Minibinder designs against a dolichol-phosphate mannosyltransferase

The target was the dolichol-phosphate mannosyltransferase of a lipid-linked oligosaccharide synthesis cluster.

Target sequence: MLSDSPTTAPQAEQPRFGPREACVVIPMHNEATVIASVVAGLRPHFSTIVCVDDGSTDGSDRVARAAGATVLRHAINLGQGASLQTGISYAVRHTATDLVVTFDADGQHDALDAVRMVERARRGDVDVVLGSRFLDGGGLSVPASRRRLLKGAVGFTRLTTGLPVTDTHNGLRVLTSAAAAELQLHTRGMGHASELLDQVAANRWRVCEVPVTIAYTEYSRAKGQSSLNAVNILFDLMLQRLYPVR

Starting binder sequence: MSEEEKLKKVKELKKERKELQEEVNRLLTELADVEAKGGELSEKKAFELQANIKQKLNAIDSIEEEMIDIILS

Here is the predicted structure of the unmutated complex.
Amino acid sequence: MLSDSPTTAPQAEQPRFGPREACVVIPMHNEATVIASVVAGLRPHFSTIVCVDDGSTDGSDRVARAAGATVLRHAINLGQGASLQTGISYAVRHTATDLVVTFDADGQHDALDAVRMVERARRGDVDVVLGSRFLDGGGLSVPASRRRLLKGAVGFTRLTTGLPVTDTHNGLRVLTSAAAAELQLHTRGMGHASELLDQVAANRWRVCEVPVTIAYTEYSRAKGQSSLNAVNILFDLMLQRLYPVR
Amino acid sequence: MSEEEKLKKVKELKKERKELQEEVNRLLTELADVEAKGGELSEKKAFELQANIKQKLNAIDSIEEEMIDIILS
């Protein structure tokens, strides 16, 4: 008599990346309506998913935890940069991970892009992998006017830093645990996106880019993330070039 | 204020901001350690850390506003 037991669970029960291979860090604030699907999309690929709940009032922490994420909590809103720093510090100090993946909570990132970026980082010849909307095969959902503004900022950054990067404002990144341990993010204000690039240059970190898709969803459109980010980028670049602190 | 004076003041403010940001990052690392440990005493410590962090973030916000005012003046 052969066993009547149900078949073994699908391949999704064994995520592609175990706890020593990659840890995903997701900052969130009032993302209850989307965070479950974001975590569900990541779980087939990543066994360790850490959400940092930054003073949410809509039950985001409950939803993320129910979806299978470890949830770290800020009782008050400290900002996205602070949330990333808390999550990165946790990943580096309290998990055995070799790689830290930053991933936004708003549903714009594709989990398979994160998989490709982790695979790239695992070659061992880079410290940072950046997602780029502007490489061949990426980025087509961005409105044309915003794309031109972002490309202008990328061109200015390449001229002023010398770094060969094409997308400076994508929140999807992979860092080695060593690079993540040294990273100091600004927790607020206009400069946290370009701050990573400055630290890559200062620490002489090896960086590469992988093409990614950014979905310009109804949710992200409703949040009004328009040309204000570009103004903040230009202001931060101007501030860093005119008034260096180093 | 002359352009030279503006440059000097903004440079001083950027240095102060950097020092505050480094302290905030140290406190956020401590918060992550406390969150990993858990428990009732950890909850009290986590709240105290967050109040301290918030105060320093507010100081950073004030510095950024001052720098913007100087640059645009």
């Amino acid at each position: 008599m052969l066993s009547d037991s149900p078949t073994t669970a699908p391949q999704a029960e064994q995520p592609r990346f175990g706890p020593r291979e990659a840890c995903v860090v997701i900052p969130m604030h009032n993302e209850a309506t989307v965070i479950a699907s974001v975590v569900a999309g990541l779980r087939p690929h990543f066994s360790t998913i850490v959400c940092v709940d930054d003073g949410s009032t809509d039950g985001s922490d409950r939803v993320a935890r129910a979806a299978g994420a470890t949830v770290l909590r800020h009782a008050i809103n400290l900002g996205q940069g602070a949330s990333l720093q808390t999550g990165i510090s946790y990943a580096v100090r309290h998990t055995a991970t070799d790689l830290v993946v930053t991933f936004d909570a708003d549903g714009q990132h594709d989990a398979l892009d994160a998989v490709r970026m982790v695979e790239r980082a695992r070659r061992g010849d880079v410290d940072v992998v950046l997602g780029s909307r502007f490489l061949d095969g990426g980025g087509l959902s961005v409105p044309a006017s915003r794309r031109r503004l972002l490309k202008g900022a990328v061109g200015f950054t390449r001229l002023t830093t010398g770094l060969p990067v094409t997308d400076t404002h994508n929140g999807l990144r992979v860092l080695t645990s060593a690079a993540a341990a040294e990273l100091q993010l600004h927790t607020r204000g206009m400069g946290h996106a370009s701050e990573l690039l400055d630290q890559v240059a200062a620490n002489r970190w090896r960086v590469c880019e992988v093409p990614v898709t950014i979905a310009y969803t109804e949710y992200s459109r409703a949040k009004g993330q328009s040309s204000l980010n570009a103004v903040n980028i230009l202001f931060d670049l101007m501030l860093q070039r005119l008034y260096p602190v180093r | 204020m002359s352009e030279e004076e503006k440059l000097k003041k903004v440079k001083e403010l950027k240095k102060e901001r950097k020092e505050l940001q480094e302290e905030v990052n140290r406190l956020l690392t401590e918060l992550a350690d406390v969150e990993a440990k858990g428990g009732e005493l950890s909850e009290k410590k986590a709240f105290e850390l967050q109040a301290n962090i918030k105060q320093k973030l507010n100081a950073i916000d004030s510095i950024e506003e001052e720098m913007i005012d100087i640059i645009l003046s």

All structures and binding changes below were predicted by a model that rated each variant's interface, and none was measured.

The first design made two substitutions in the starting binder, N25Y in helix 1 and I71F near the end of helix 2. N25 had packed on target Q85 and Q184, and I71 on target F235, L239 and Y243. Computed binding went up, and this design became the parent. Y25 kept both glutamine contacts and added a hydrogen bond to the backbone of target A181, while F71 lay against L242 and Y243. Binder N58 also gained a hydrogen bond to target R188, and binder L57 lost contact with T187. The tyrosine's longer reach and the phenylalanine's broad nonpolar face could each have helped, but their effects were not separated.

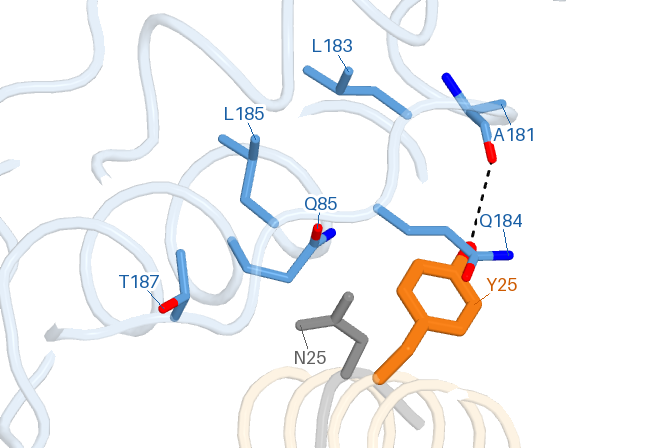
N25Y near target Q85, A181 and Q184, with the old side chain in gray, the new one in orange and target residues in blue. Dashes in these pictures mark polar contacts in a single prediction; the text follows the consensus of the predictions, so the two can differ.

D33S changed a helix 1 aspartate that formed a salt bridge with target R93 and a hydrogen bond with H94. Computed binding fell sharply, and the parent was kept. S33 still hydrogen bonded to H94, but a neutral serine could not pair with the arginine's charge, which was the likely cost. Farther away, binder F71 lost its packing on L242 and Y243, and binder K14 gained a hydrogen bond to the backbone of L239.

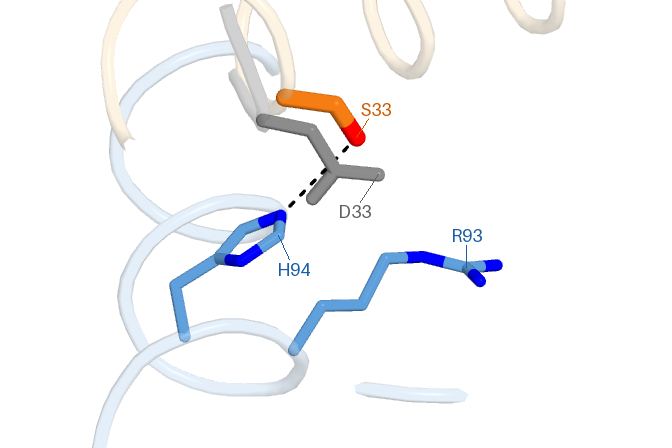
D33S beside target R93 and H94.

I68R replaced a helix 2 isoleucine that only grazed target L239 in the parent. The substitution raised computed binding and was carried forward. R68 packed on target F235 and formed a salt bridge with D236. Arginine probably suited the site because its long chain could lie along a nonpolar surface while its charged tip reached the neighboring acid.

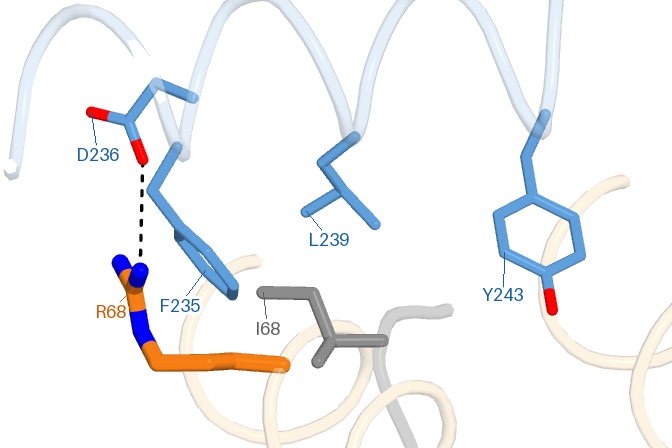
I68R with target F235, D236, L239 and Y243.

K15V altered a helix 1 lysine that made only faint contact with target V245. Computed binding held about level, so the parent stayed. V15 touched V245 just as lightly, and binder Q21 gained a hydrogen bond to target H186. Position 15 seemed too peripheral for a nonpolar side chain to bury much surface.

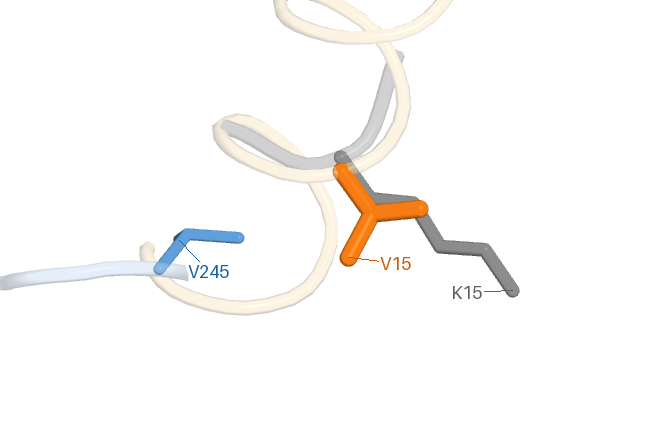
K15V near target V245.

The next design combined K11Q and F71Y. K11, in helix 1, had brushed target V245, and F71 packed on F235, M238 and L239 in this parent's model. There was little change in computed binding, and neither substitution was kept. Q11 had no lasting contact. Y71 packed on L239 and Y243 and hydrogen bonded to the L239 backbone, while binder K14 picked up target P244. Either aromatic ring appeared to fit, with no evident benefit from the added hydroxyl.

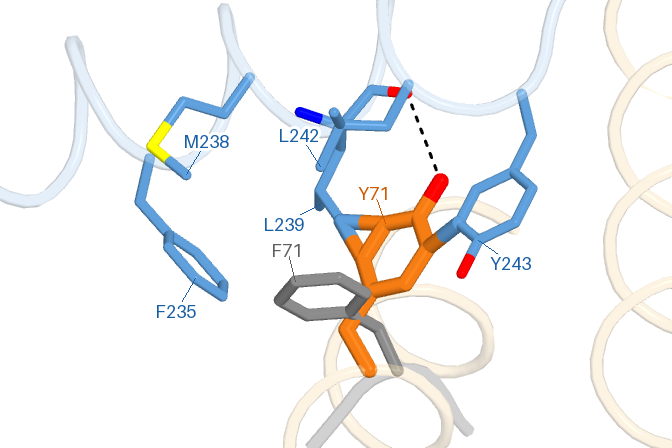
F71Y among target F235, M238, L239, L242 and Y243.

Q21M in helix 1 was paired with A51N in helix 2. Q21 had packed on target H186 and shared a hydrogen bond with it through the backbone, whereas A51 lay at the edge of target I76. Computed binding went down, and the pair was dropped. M21 retained both interactions with H186 and N51 still only skimmed I76, so the contacts did not explain the decline or show which substitution caused it.

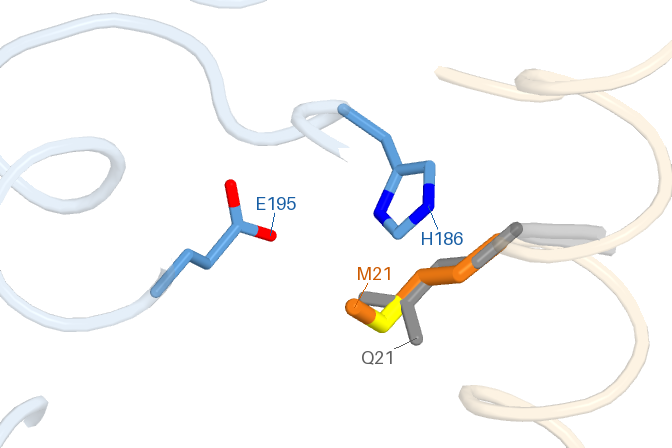
Q21M with target H186 and E195.

T29V and E35M were made together in helix 1. T29 had packed on target R93, and E35 had been in marginal contact with L72 and R73. With these two, computed binding rose, and the design became the new parent. V29 stayed on R93, and M35 packed on target L72 and H74. In helix 2, binder F47 gained contact with target A75, while binder Q50 lost its packing on A75 and its hydrogen bond to the I76 backbone. A flexible, nonpolar methionine plausibly covered the target's strand better than glutamate had, though valine may also have contributed.

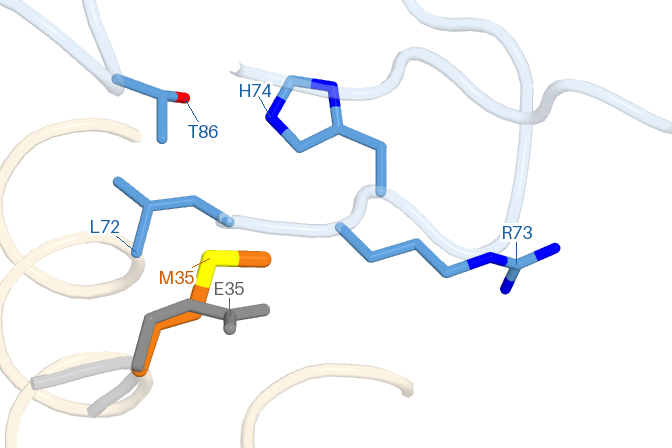
E35M next to target L72, R73, H74 and T86.

Another design carried D33Q and R68F. D33 had packed on target R93, formed the salt bridge with it and hydrogen bonded to H94. R68 only grazed F235 in this parent, whose model did not show the D236 salt bridge. A large drop in computed binding followed, and the parent was retained. Q33 merely packed on H94, F68 packed on F235, and binder Q50 regained its contacts with A75 and the I76 backbone. Losing the charge at position 33 was the likeliest cause, given the result with serine, but a cost from R68F could not be excluded.

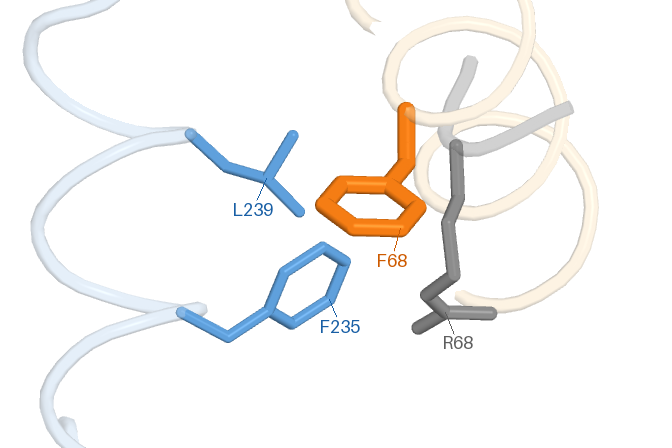
R68F beside target F235 and L239.

K18M and A36D both lay in helix 1. K18 had no persistent target contact, and A36 sat against target Y90 and H94. Computed binding was far lower, and both substitutions were discarded. M18 reached target V245, and D36 kept the alanine's contacts while adding a hydrogen bond to H94, so the contacts alone did not account for the loss. One possibility was that a carboxylate was costly to bury against these rings, especially one turn from the binder's own D33, but A36D was not tested alone.

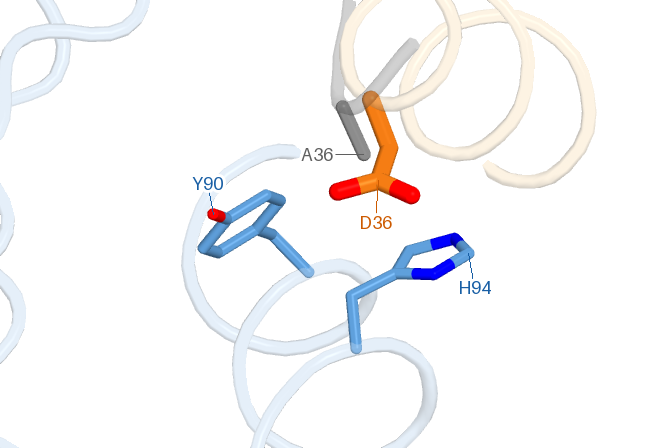
A36D against target Y90 and H94.

E65A shortened a helix 2 glutamate that had no regular partner on the target. It left computed binding essentially unchanged and was not adopted. A65 made no steady contact either, consistent with a position outside the interface.

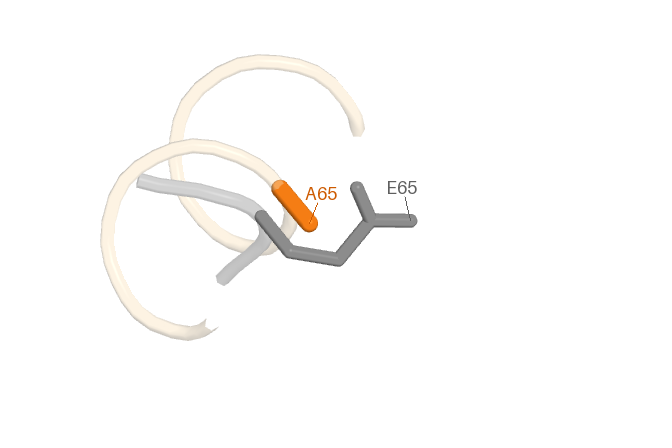
E65A, with no target residue close enough to be drawn.

K14A removed a helix 1 lysine that packed on target Y243 and V245 and hydrogen bonded to the backbones of L239 and Y243. Computed binding barely moved, and the parent stayed. A14 kept only the packing on Y243, while binder R17 gained contact with L239. The lysine's hydrogen bonds may have been worth little more than those it could make with water, or R17 may have compensated.

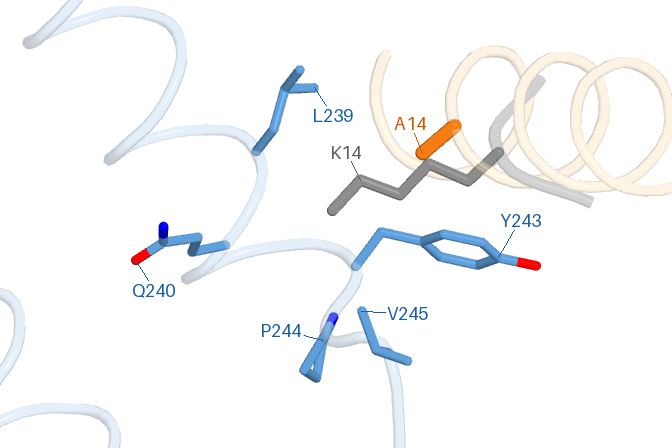
K14A near target L239, Y243 and V245.

K15V was then combined with E64S in helix 2. Neither K15 nor E64 touched the target consistently in the parent. Computed binding came out about the same, and the design was set aside. V15 and S64 also found no partners, and binder K14 lost its packing on Y243. Both positions appeared to contribute little to the interface.

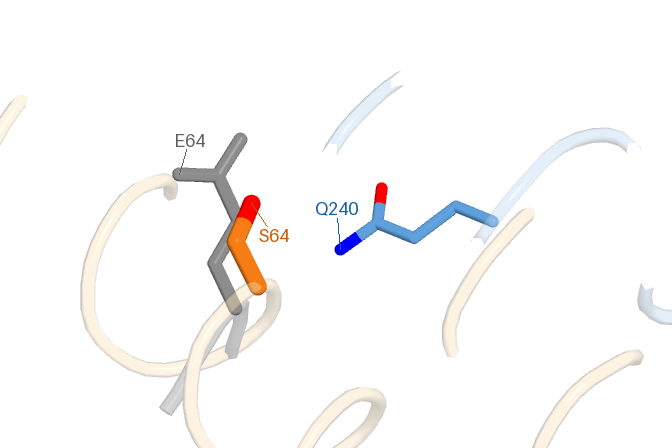
E64S near target Q240.

K14A and E64S were also tried together, replacing the lysine that engaged target L239, Y243 and V245 and the glutamate that had no steady contact. The pair made no appreciable difference to computed binding and was not kept. A14 only brushed Y243 and V245, and S64 remained unengaged. No new R17 contact appeared this time, which favored the view that the K14 hydrogen bonds were dispensable.

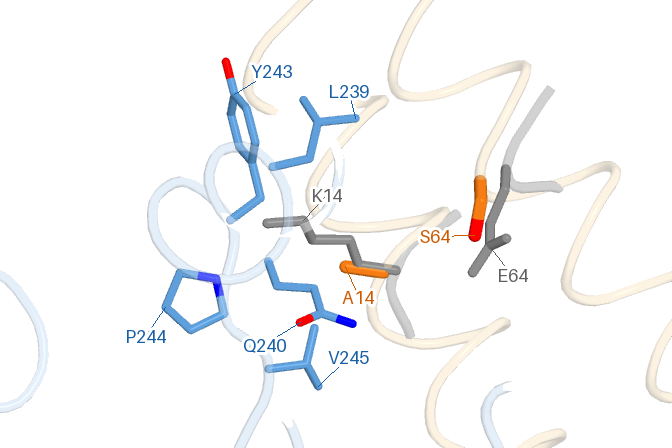
K14A and E64S with target L239, Q240, Y243 and V245.

K11I came with N58T. K11 had lightly touched target V245, and N58, in helix 2, had hydrogen bonded to target R188. Computed binding stayed close to that of the parent, which remained in place. I11 skimmed Y243 and V245, and T58 lost the hydrogen bond and hardly reached R188. That bond was probably secondary, perhaps because binder D61 already formed a salt bridge with the same arginine.

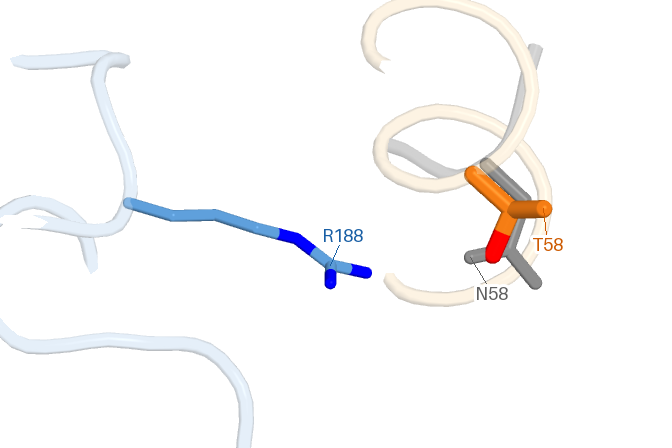
N58T beside target R188.

E22D in helix 1 and L41E in helix 2 changed residues with no stable target contacts. Computed binding was flat, and neither was carried forward. D22 came just within reach of target Q184, E41 found no partner, and binder Q21 gained a hydrogen bond with H186 through the backbone. Both acids probably remained largely in solvent.

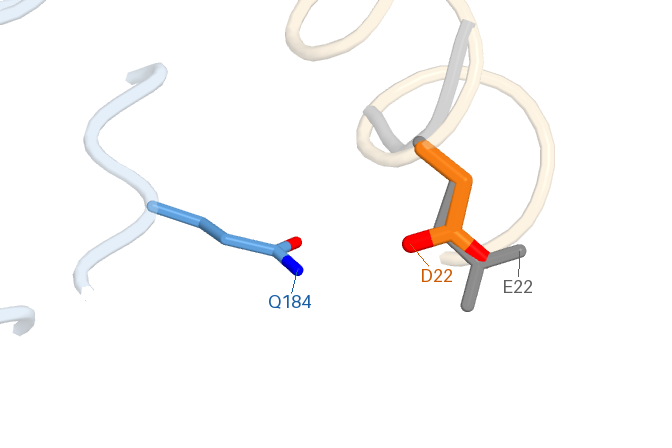
E22D near target Q184.

The best design overall was the parent carrying N25Y, T29V, E35M, I68R and I71F. Its computed binding was far above that of the starting binder, and its interface was predicted with confidence.

Final binder sequence: MSEEEKLKKVKELKKERKELQEEVYRLLVELADVMAKGGELSEKKAFELQANIKQKLNAIDSIEEEMRDIFLS

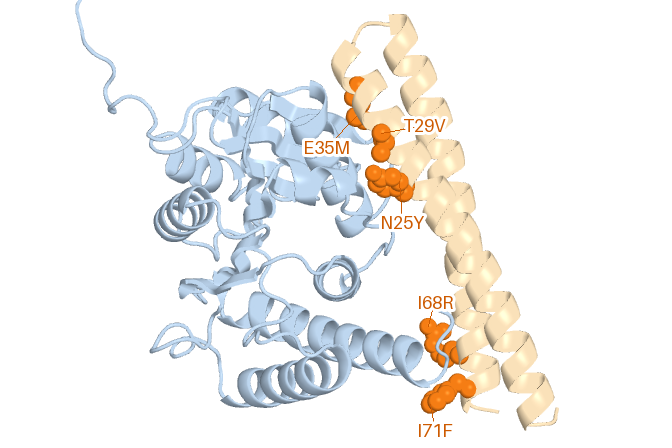
The final complex, with the target in pale blue, the binder in pale orange and side chains that differ from the start as orange spheres.

For this target, the predictions most clearly favored an acid at binder position 33, where aspartate paired with target R93 and hydrogen bonded to H94. Around it, the best design placed a small alanine at 36 against Y90 and H94, valine at 29 on R93, methionine at 35 on L72 and H74, and tyrosine at 25 on Q85 and Q184. At the end of helix 2, the predictions favored an aromatic ring at 71 on the nonpolar patch around target M238, L242 and Y243. They also preferred arginine to isoleucine at 68, although its salt bridge with D236 did not persist. Apart from those at 33 and 68, these preferences came from paired substitutions.

Other parts of the modelled interface were never varied. Binder L28 and A32 packed on the target helix running from A82 to Y90, binder F47, Q50, I53, K54 and L57 covered the target stretch from H74 to L78, and binder D61 paired with R188.

The predictions argued against neutralizing D33 and, less specifically, against K18M with A36D and Q21M with A51N. They were largely indifferent to the substitutions tried at binder positions 11, 14, 15, 22, 41, 58, 64 and 65, and an added or lost hydrogen bond was by itself a poor guide to computed binding.